A phenylalanine juts from a helix near the start of the target, zinc finger MYND domain-containing protein 12-like from Neognathae. It lies toward one end of a largely hydrophobic strip edged with charges, which a 72-residue minibinder covers with two helices.

Target sequence: VYLASSTFGVKSIETSGGYFHMANIFLRQNKMDVANSLYAKVTGIWHASLLQALHAREQILKSRPETSPSTEDEEVGEDGLTDAQRAEAIQVLKAVLDVREQEPKQQPGETARVLHALAMLYYLLADLPKAEEMGRRAFDLVKQLPQQESLEAIGHLLMLINPEPSRTK

Starting binder: DEEREEREARRELMRELREELEDLAEAMRELGESMEFATEEDMEEFERVKRYMRRVHRSIEELLEELEAADQ

Backbone model:
């Protein structure tokens, strides 16, 4: 069950790649509702995977690192994602964000989800300036929406990124 | 009971995999229907996506088969 759950996580990421390419085809065909539904699936898969990666990294750091070598070249590391997966996430999520921001009919809840996922991704990559930018943008959008759970999750991430006492709320 | 919890987690994963297979099939059907207006570029991309998604679909089926065997 443990290995099967991890394997399904990898297959969900592979599935999202297919949905992303399908959405791009539908977008070129001006089938905007279908394209946006598929982009939402892509965003949801990455959002869940990145949240899992954050939690996995925290668990590994708390565990005894008996077999965890302290090398700079450990590619499948404490977050459970490979370098290829992280690169894919950047490309895909940035492309989805571009689509969301260019649409005449804005969907700020979906845009916030993409920004939240990007913030988690940049945090895992230790690009704290970008993580803070994306998280702050997501937080500002969600503040205007009736989505308290998202606000709390993004706020927690921003505290992880910049844990200054005077700046936490 | 840990053994009961593990069986429930396995069966929940199986439900999720079956839902993913259904979603994949629906998306591929919709894409195939849309190709009536395809340019050569769109047709080439559709064929690549089709091959990719069939591979992913088979991979999910294999995982589901493993879980079903373990559930017996």
């Amino acid at each position: 069950v443990y290995l099967a759950s991890s394997t399904f996580g990898v297959k969900s990421i592979e599935t999202s790649g297919g949905y992303f390419h399908m959405a791009n085809i539908f977008l070129r065909q001006n089938k905007m509702d279908v394209a946006n539904s598929l982009y939402a699936k892509v965003t949801g898969i990455w959002h869940a995977s990145l949240l899992q990666a954050l939690h996995a990294r925290e668990q590994i750091l708390k565990s005894r690192p008996e077999t965890s070598p302290s090398t700079e070249d450990e590619e499948v590391g404490e977050d459970g994602l490979t370098d290829a997966q992280r690169a894919e996430a950047i490309q895909v999520l940035k492309a989805v964000l571009d689509v969301r921001e260019q649409e005449p009919k804005q969907q700020p809840g979906e845009t916030a989800r993409v920004l939240h996922a990007l913030a988690m991704l940049y945090y895992l990559l230790a690009d704290l300036p970008k993580a803070e930018e994306m998280g702050r943008r997501a937080f500002d959008l969600v503040k205007q929406l009736p989505q308290q759970e998202s606000l709390e999750a993004i706020g927690h991430l921003l505290m992880l990124i910049n844990p200054e006492p005077s700046r936490t709320k | 009971d840990e053994e009961r919890e593990e069986r429930e987690a396995r069966r929940e994963l199986m439900r999720e995999l079956r839902e993913e297979l259904e979603d994949l099939a629906e998306a591929m059907r919709e894409l195939g229907e849309s190709m009536e207006f395809a340019t050569e570029e769109d047709m080439e991309e559709f064929e690549r996506v089709k091959r990719y998604m069939r591979r992913v679909h088979r991979s999910i089926e294999e995982l589901l088969e493993e879980l079903e065997a373990a559930d017996q």

All structures and outcomes here are computed predictions, and none comes from an assay. Each trial makes swaps in the baseline, the best binder so far, and they carry forward only if the variant replaces it.

Q: Binder A9 grazes target V1, E16 lies against target F8, and S59 hydrogen-bonds to target K11. What do A9L, E16F and S59Q do?

A: The variant is expected to be a weaker binder. L9 meets V1 and F16 stays on F8, but Q59 touches K11 without the hydrogen bond, one possible cost among three swaps.

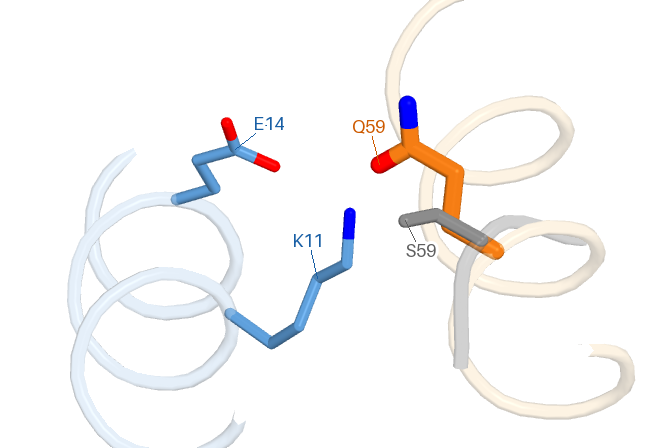
S59Q beside target K11 and E14, with the old side chain gray, the new one orange and target residues blue. These views use one predicted model apiece and draw its polar contacts as dashes; the description keeps to bonds found in a majority of the models.

Q: Binder R10 only brushes target V1. How does R10I fare?

A: It is predicted to be very damaging, and no reliable bound arrangement emerges. So slight a contact does not explain the loss.

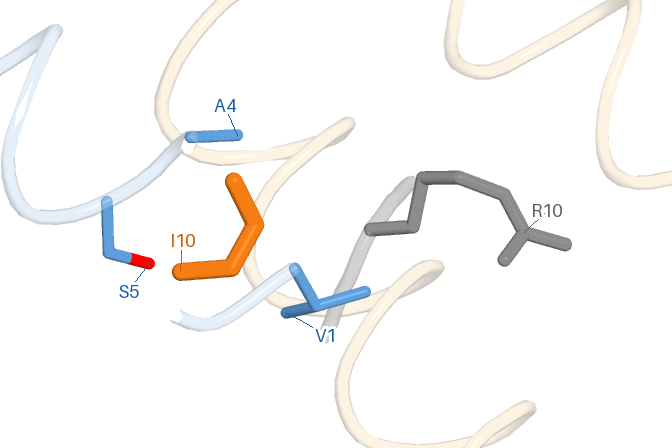
R10I with target V1, A4 and S5.

Q: Binder E45 rests on target I25 and forms a salt bridge with target R28. What follows from E45F?

A: It is predicted to impair binding severely, leaving the binder's placement uncertain. Phenylalanine cannot form the salt bridge, which suggests that the charge matters here.

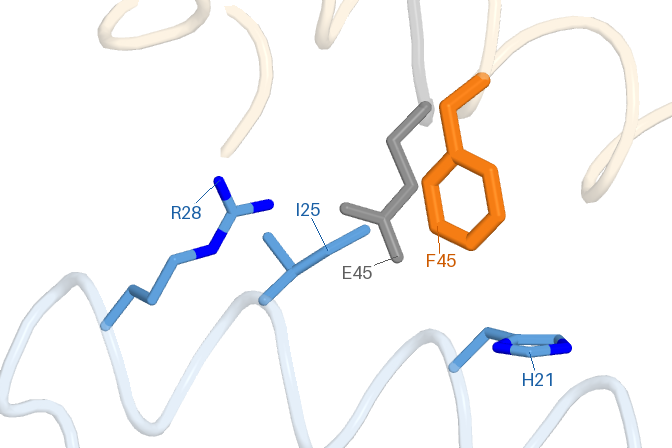
E45F with target H21, I25 and R28.

Q: Binder L17 touches target F8, Y52 lies on target E14 and G18 and hydrogen-bonds to the E14 backbone, and V56 meets target E14 and T15. What about L17I, Y52H and V56I?

A: The set is predicted to improve binding and becomes the baseline. Both isoleucines keep the old partners, while H52 hardly reaches E14. Binder L13 gains target S5, and E20 gains target F8 and a hydrogen bond to S12. The helices may settle more snugly, though no single swap can be credited.

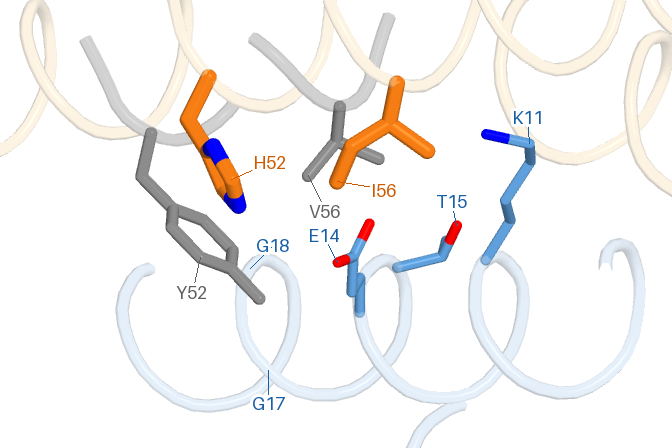
V56I and Y52H with target K11, E14, T15 and G18.

Q: Binder S59 still hydrogen-bonds to target K11. What does S59E change?

A: It is predicted to be advantageous and is kept. E59 lies along K11 and forms a salt bridge with it, apparently outweighing repulsion from nearby target E14.

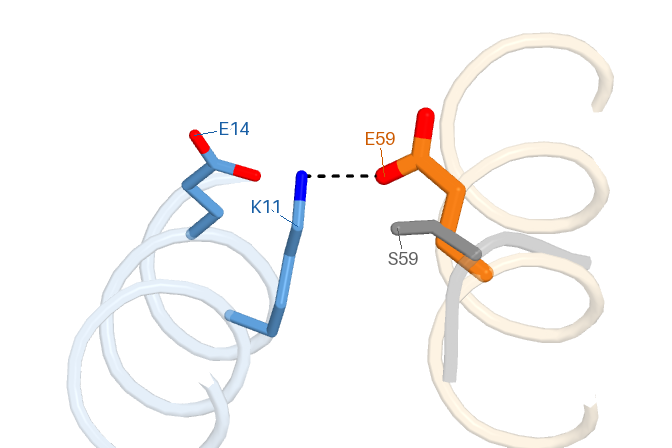
S59E with target K11 and E14.

Q: Binder E59 pairs with target K11, and L67 sits on target A4. How do E59W and L67F compare?

A: The pair scores far below the baseline. W59 covers target K11 and E14, and F67 stays on A4, but the salt bridge disappears, as does binder E20's hydrogen bond to target S12. Lost charge or added bulk could be responsible.

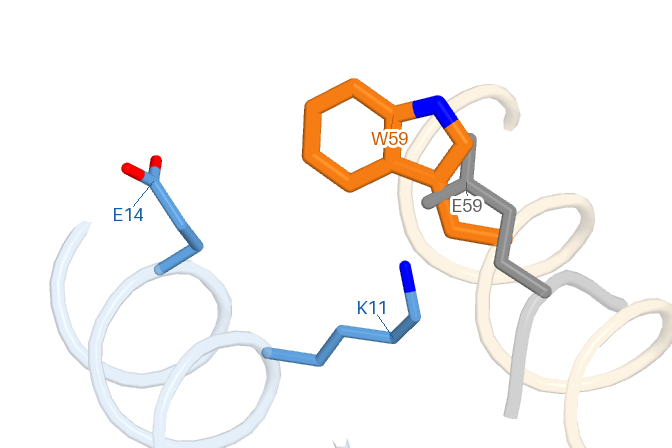
E59W with target K11 and E14.

Q: Binder E20 touches target F8 and hydrogen-bonds to S12, while E30 and S34 now lack lasting partners. What comes of E20H, E30L and S34V?

A: This is expected to be a stronger binder, and it becomes the baseline. H20 spans target F8, S12 and T15, hydrogen-bonding to T15. L30 reaches target F26 and V34, the binder's own V34 meets target F26 and Q29, and binder D23 gains a salt bridge to target K41. Covering F26 plausibly helps, but its share is not isolated.

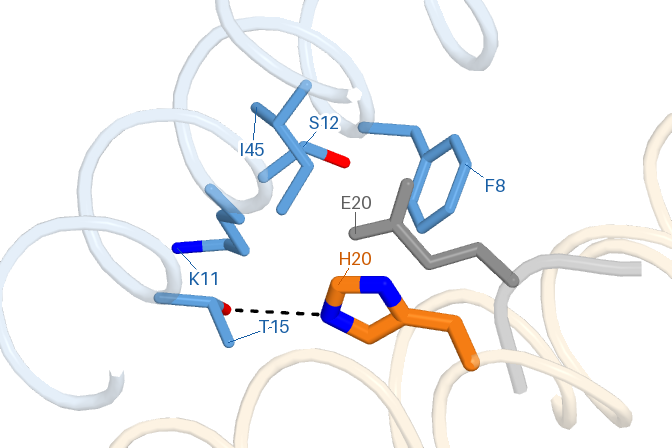
E20H with target F8, S12, T15 and I45.

Q: Binder R10 now rests on target V1, L30 on target F26 and V34, and I56 on target E14 and T15. What happens with R10V, L30M and I56F?

A: They are predicted to be highly damaging. Each keeps its partners, but binder H20 loses its hydrogen bond to T15 and I60 leaves target F8. The ring at 56 may crowd the interface, although R10 is also replaced again.

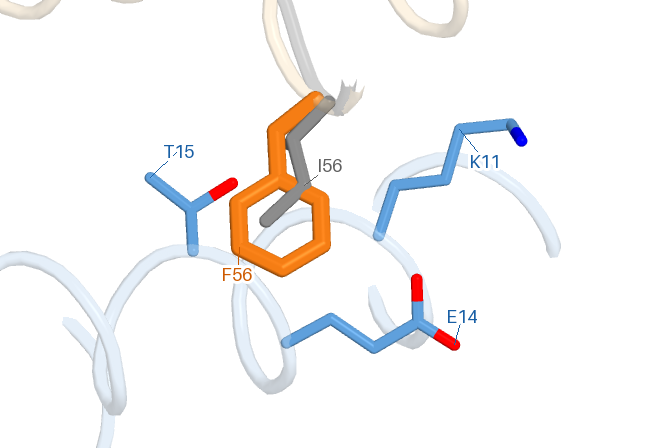
I56F with target K11, E14 and T15.

Q: Binder L31 lies across target M22 and I25. How does L31I fare?

A: It is expected to give a much weaker binder. I31 holds M22 but loses I25, while binder D23, A27 and L30 also shed contacts, despite gains on the second helix. Branching next to the backbone probably fits this spot poorly.

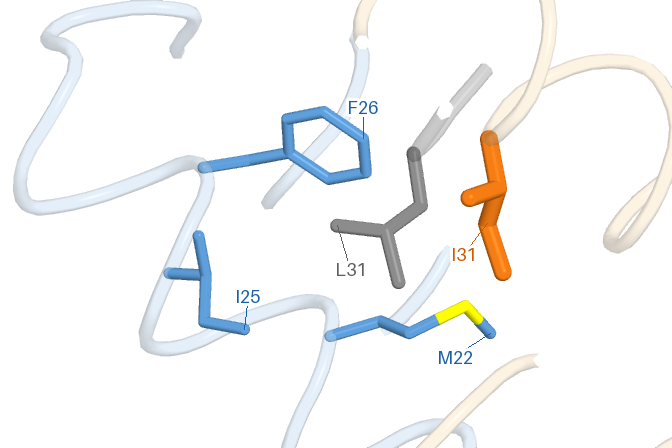
L31I with target M22, I25 and F26.

Q: Binder F46 leans on target I25. What does F46G do?

A: It is predicted to be tolerated, with no clear change, so the baseline stands. G46 scarcely reaches I25, but binder L31 gains target F26 and D42 hydrogen-bonds to target Q29, perhaps offsetting the losses.

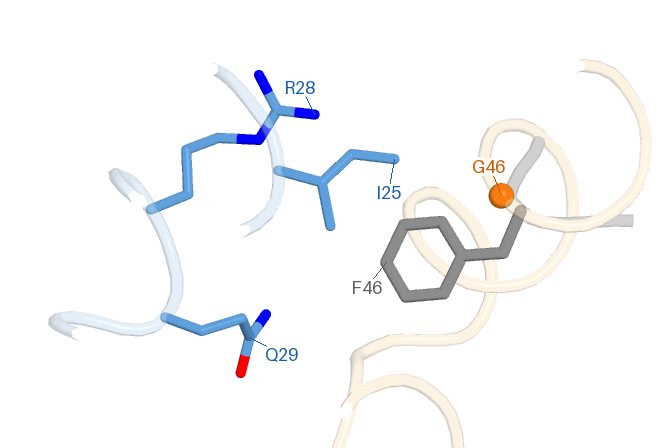
F46G with target I25, R28 and Q29.

Q: Binder L24 touches target T15 and Y19, I56 target E14 and T15, and L63 target A4, T7 and F8. What about L24I, I56M and L63I?

A: The variant scores about level with the baseline and is not adopted. The partners persist, except that I24 holds Y19 only through a backbone hydrogen bond. These positions seem to accept similar hydrophobic shapes, though opposing effects could cancel.

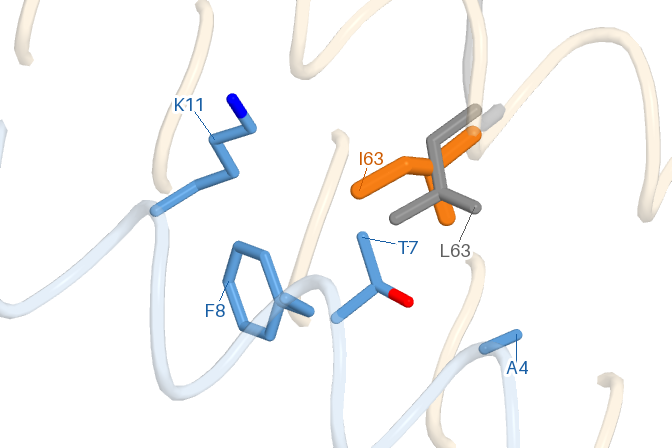
L63I with target A4, T7, F8 and K11.

Q: Binder H20 contacts target F8 and S12 and hydrogen-bonds to T15, while L24 meets target T15 and Y19. What follows from H20F and L24M?

A: They are predicted to improve binding, and both enter the baseline. F20 gives up the hydrogen bond but keeps those neighbors and adds target I45. M24 retains T15 and the backbone hydrogen bond to Y19. A larger, nonpolar ring may fill this hollow better, though M24 could contribute.

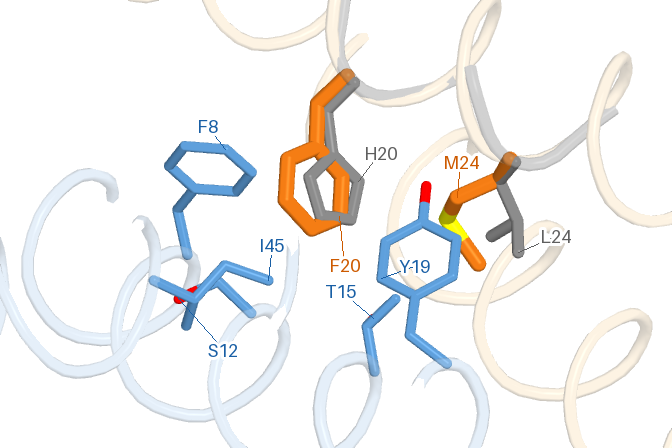
H20F and L24M with target F8, S12, T15, Y19 and I45.

Q: Binder M28 grazes target M22, and I60 sits against target F8 and K11. How do M28S and I60V compare?

A: They are predicted to impair binding. S28 still just brushes M22, but the shorter V60 misses F8, and binder F20 loses target I45. Looser packing around F8 is a plausible cause.

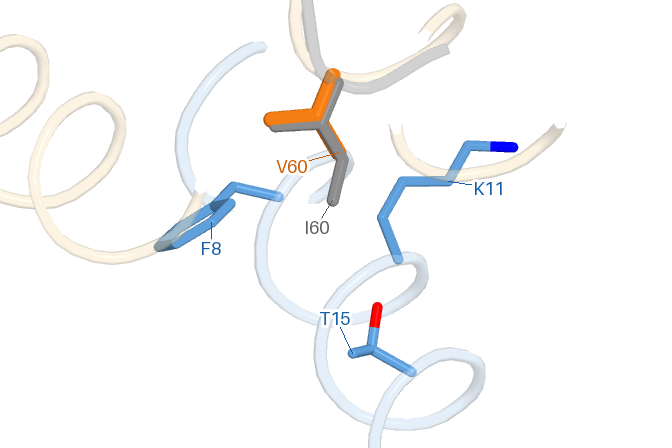
I60V with target F8, K11 and T15.

Q: Binder L31 touches target M22 and I25, E59 pairs with target K11, and L63 covers target A4, T7 and F8. What do L31F, E59Y and L63F bring?

A: The result is expected to be a weaker binder. F31 trades I25 for target F26, V34, S37 and L38, Y59 touches K11 without a salt bridge, and F63 loses F8. The wider reach at 31 apparently fails to repay these losses.

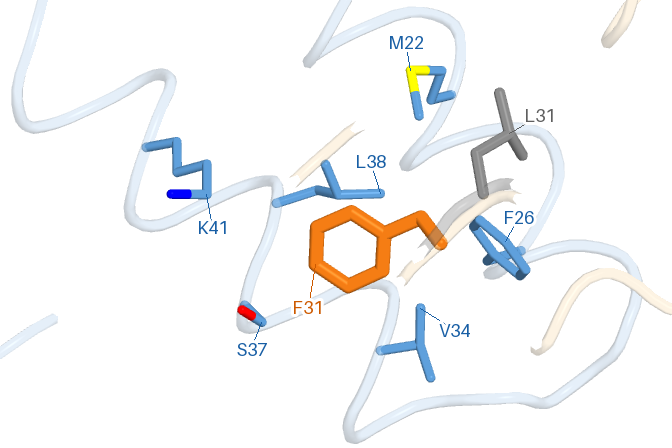
L31F with target M22, F26, V34, S37 and L38.

Q: Binder L13 meets target A4 and S5, while E45 hydrogen-bonds to target H21, touches I25 and pairs with R28. What happens with L13I and E45R?

A: The pair scores below the baseline. I13 keeps its partners, whereas R45 loses the glutamate's interactions and puts a positive charge beside R28. The charge reversal is the likelier cause.

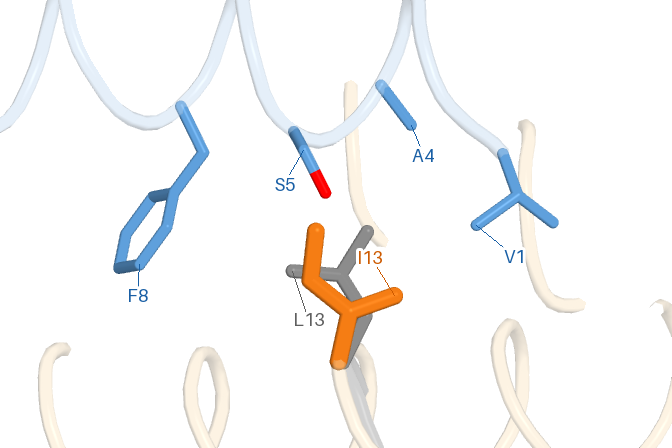
L13I with target V1, A4, S5 and F8.

Q: Binder E16 skims target F8, L31 lies on target M22 and I25, and I60 on target F8 and K11. What comes of E16D, L31I and I60A?

A: They are predicted to be severely damaging. D16 stays marginal, I31 shifts to target F26 and L38, and A60 loses F8 and hardly reaches K11. Binder D23's salt bridge to target K41 also breaks. L31I probably contributes, given its showing alone.

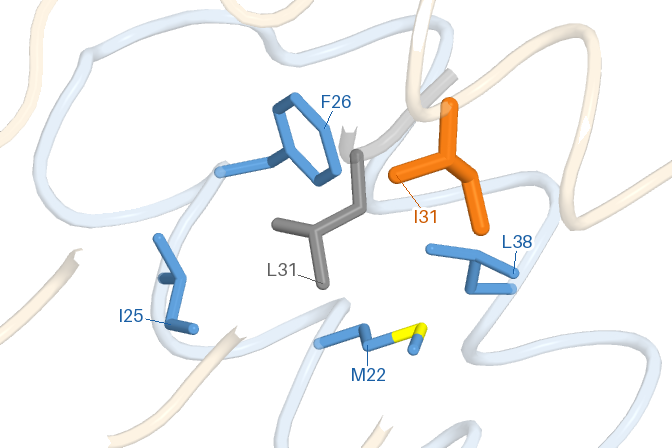
L31I with target M22, I25, F26 and L38.

Q: Binder F20 contacts target F8, S12, T15 and I45, and A27 sits on target Y19 and M22. How do F20L and A27P fare?

A: They are predicted to impair binding. L20 reaches only F8. P27 adds target L38, but binder M24 loses its backbone hydrogen bond to Y19. Both the missing ring and proline's strain on a helix may matter.

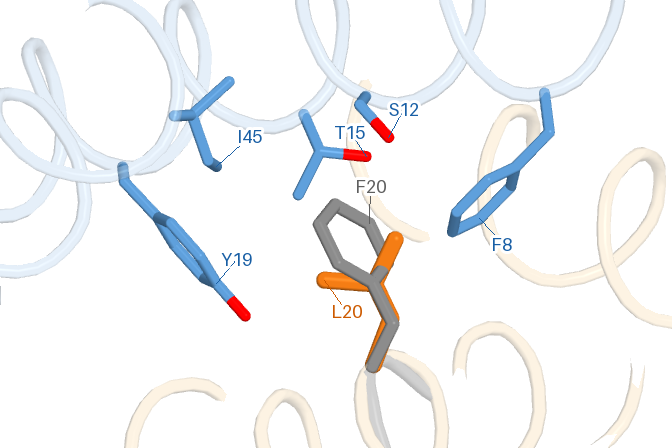
F20L with target F8, S12, T15, Y19 and I45.

The best design carries L17I, E20F, L24M, E30L, S34V, Y52H, V56I and S59E. It is expected to be a far stronger binder than the start, and its interface is modelled with confidence.

Final binder: DEEREEREARRELMREIREFLEDMAEAMRLLGEVMEFATEEDMEEFERVKRHMRRIHREIEELLEELEAADQ

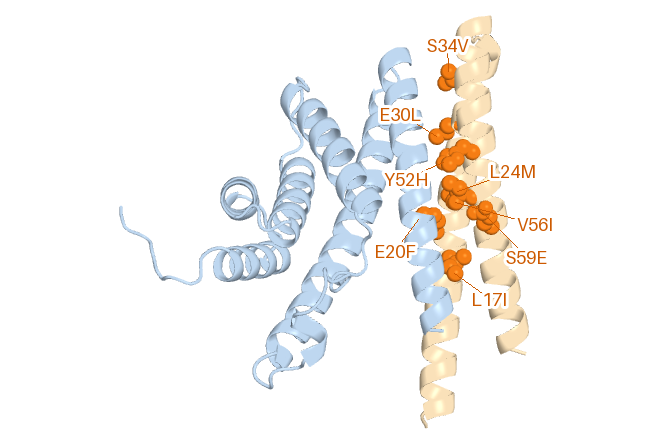
The final complex, with the target pale blue, the binder pale orange and side chains that differ from the start as orange spheres.

The predictions favor a hydrophobic binder face, with I17, F20, I60 and L63 surrounding target F8. Farther along, they favor leucine at 31 against target M22 and I25, and nonpolar residues at 30 and 34 over target F26. Positions 24 and 56 appear to accept medium hydrophobic side chains, and the ring at 46 is dispensable.

At the edges, they favor acids facing the target's bases: binder E59 with K11, E45 with R28, and D23 with K41. Single swaps argue against isoleucine at 10 or 31 and phenylalanine at 45. Less certainly, grouped swaps argue against rings at 56 or 59, shorter side chains at 60, positive charge at 45 and proline at 27.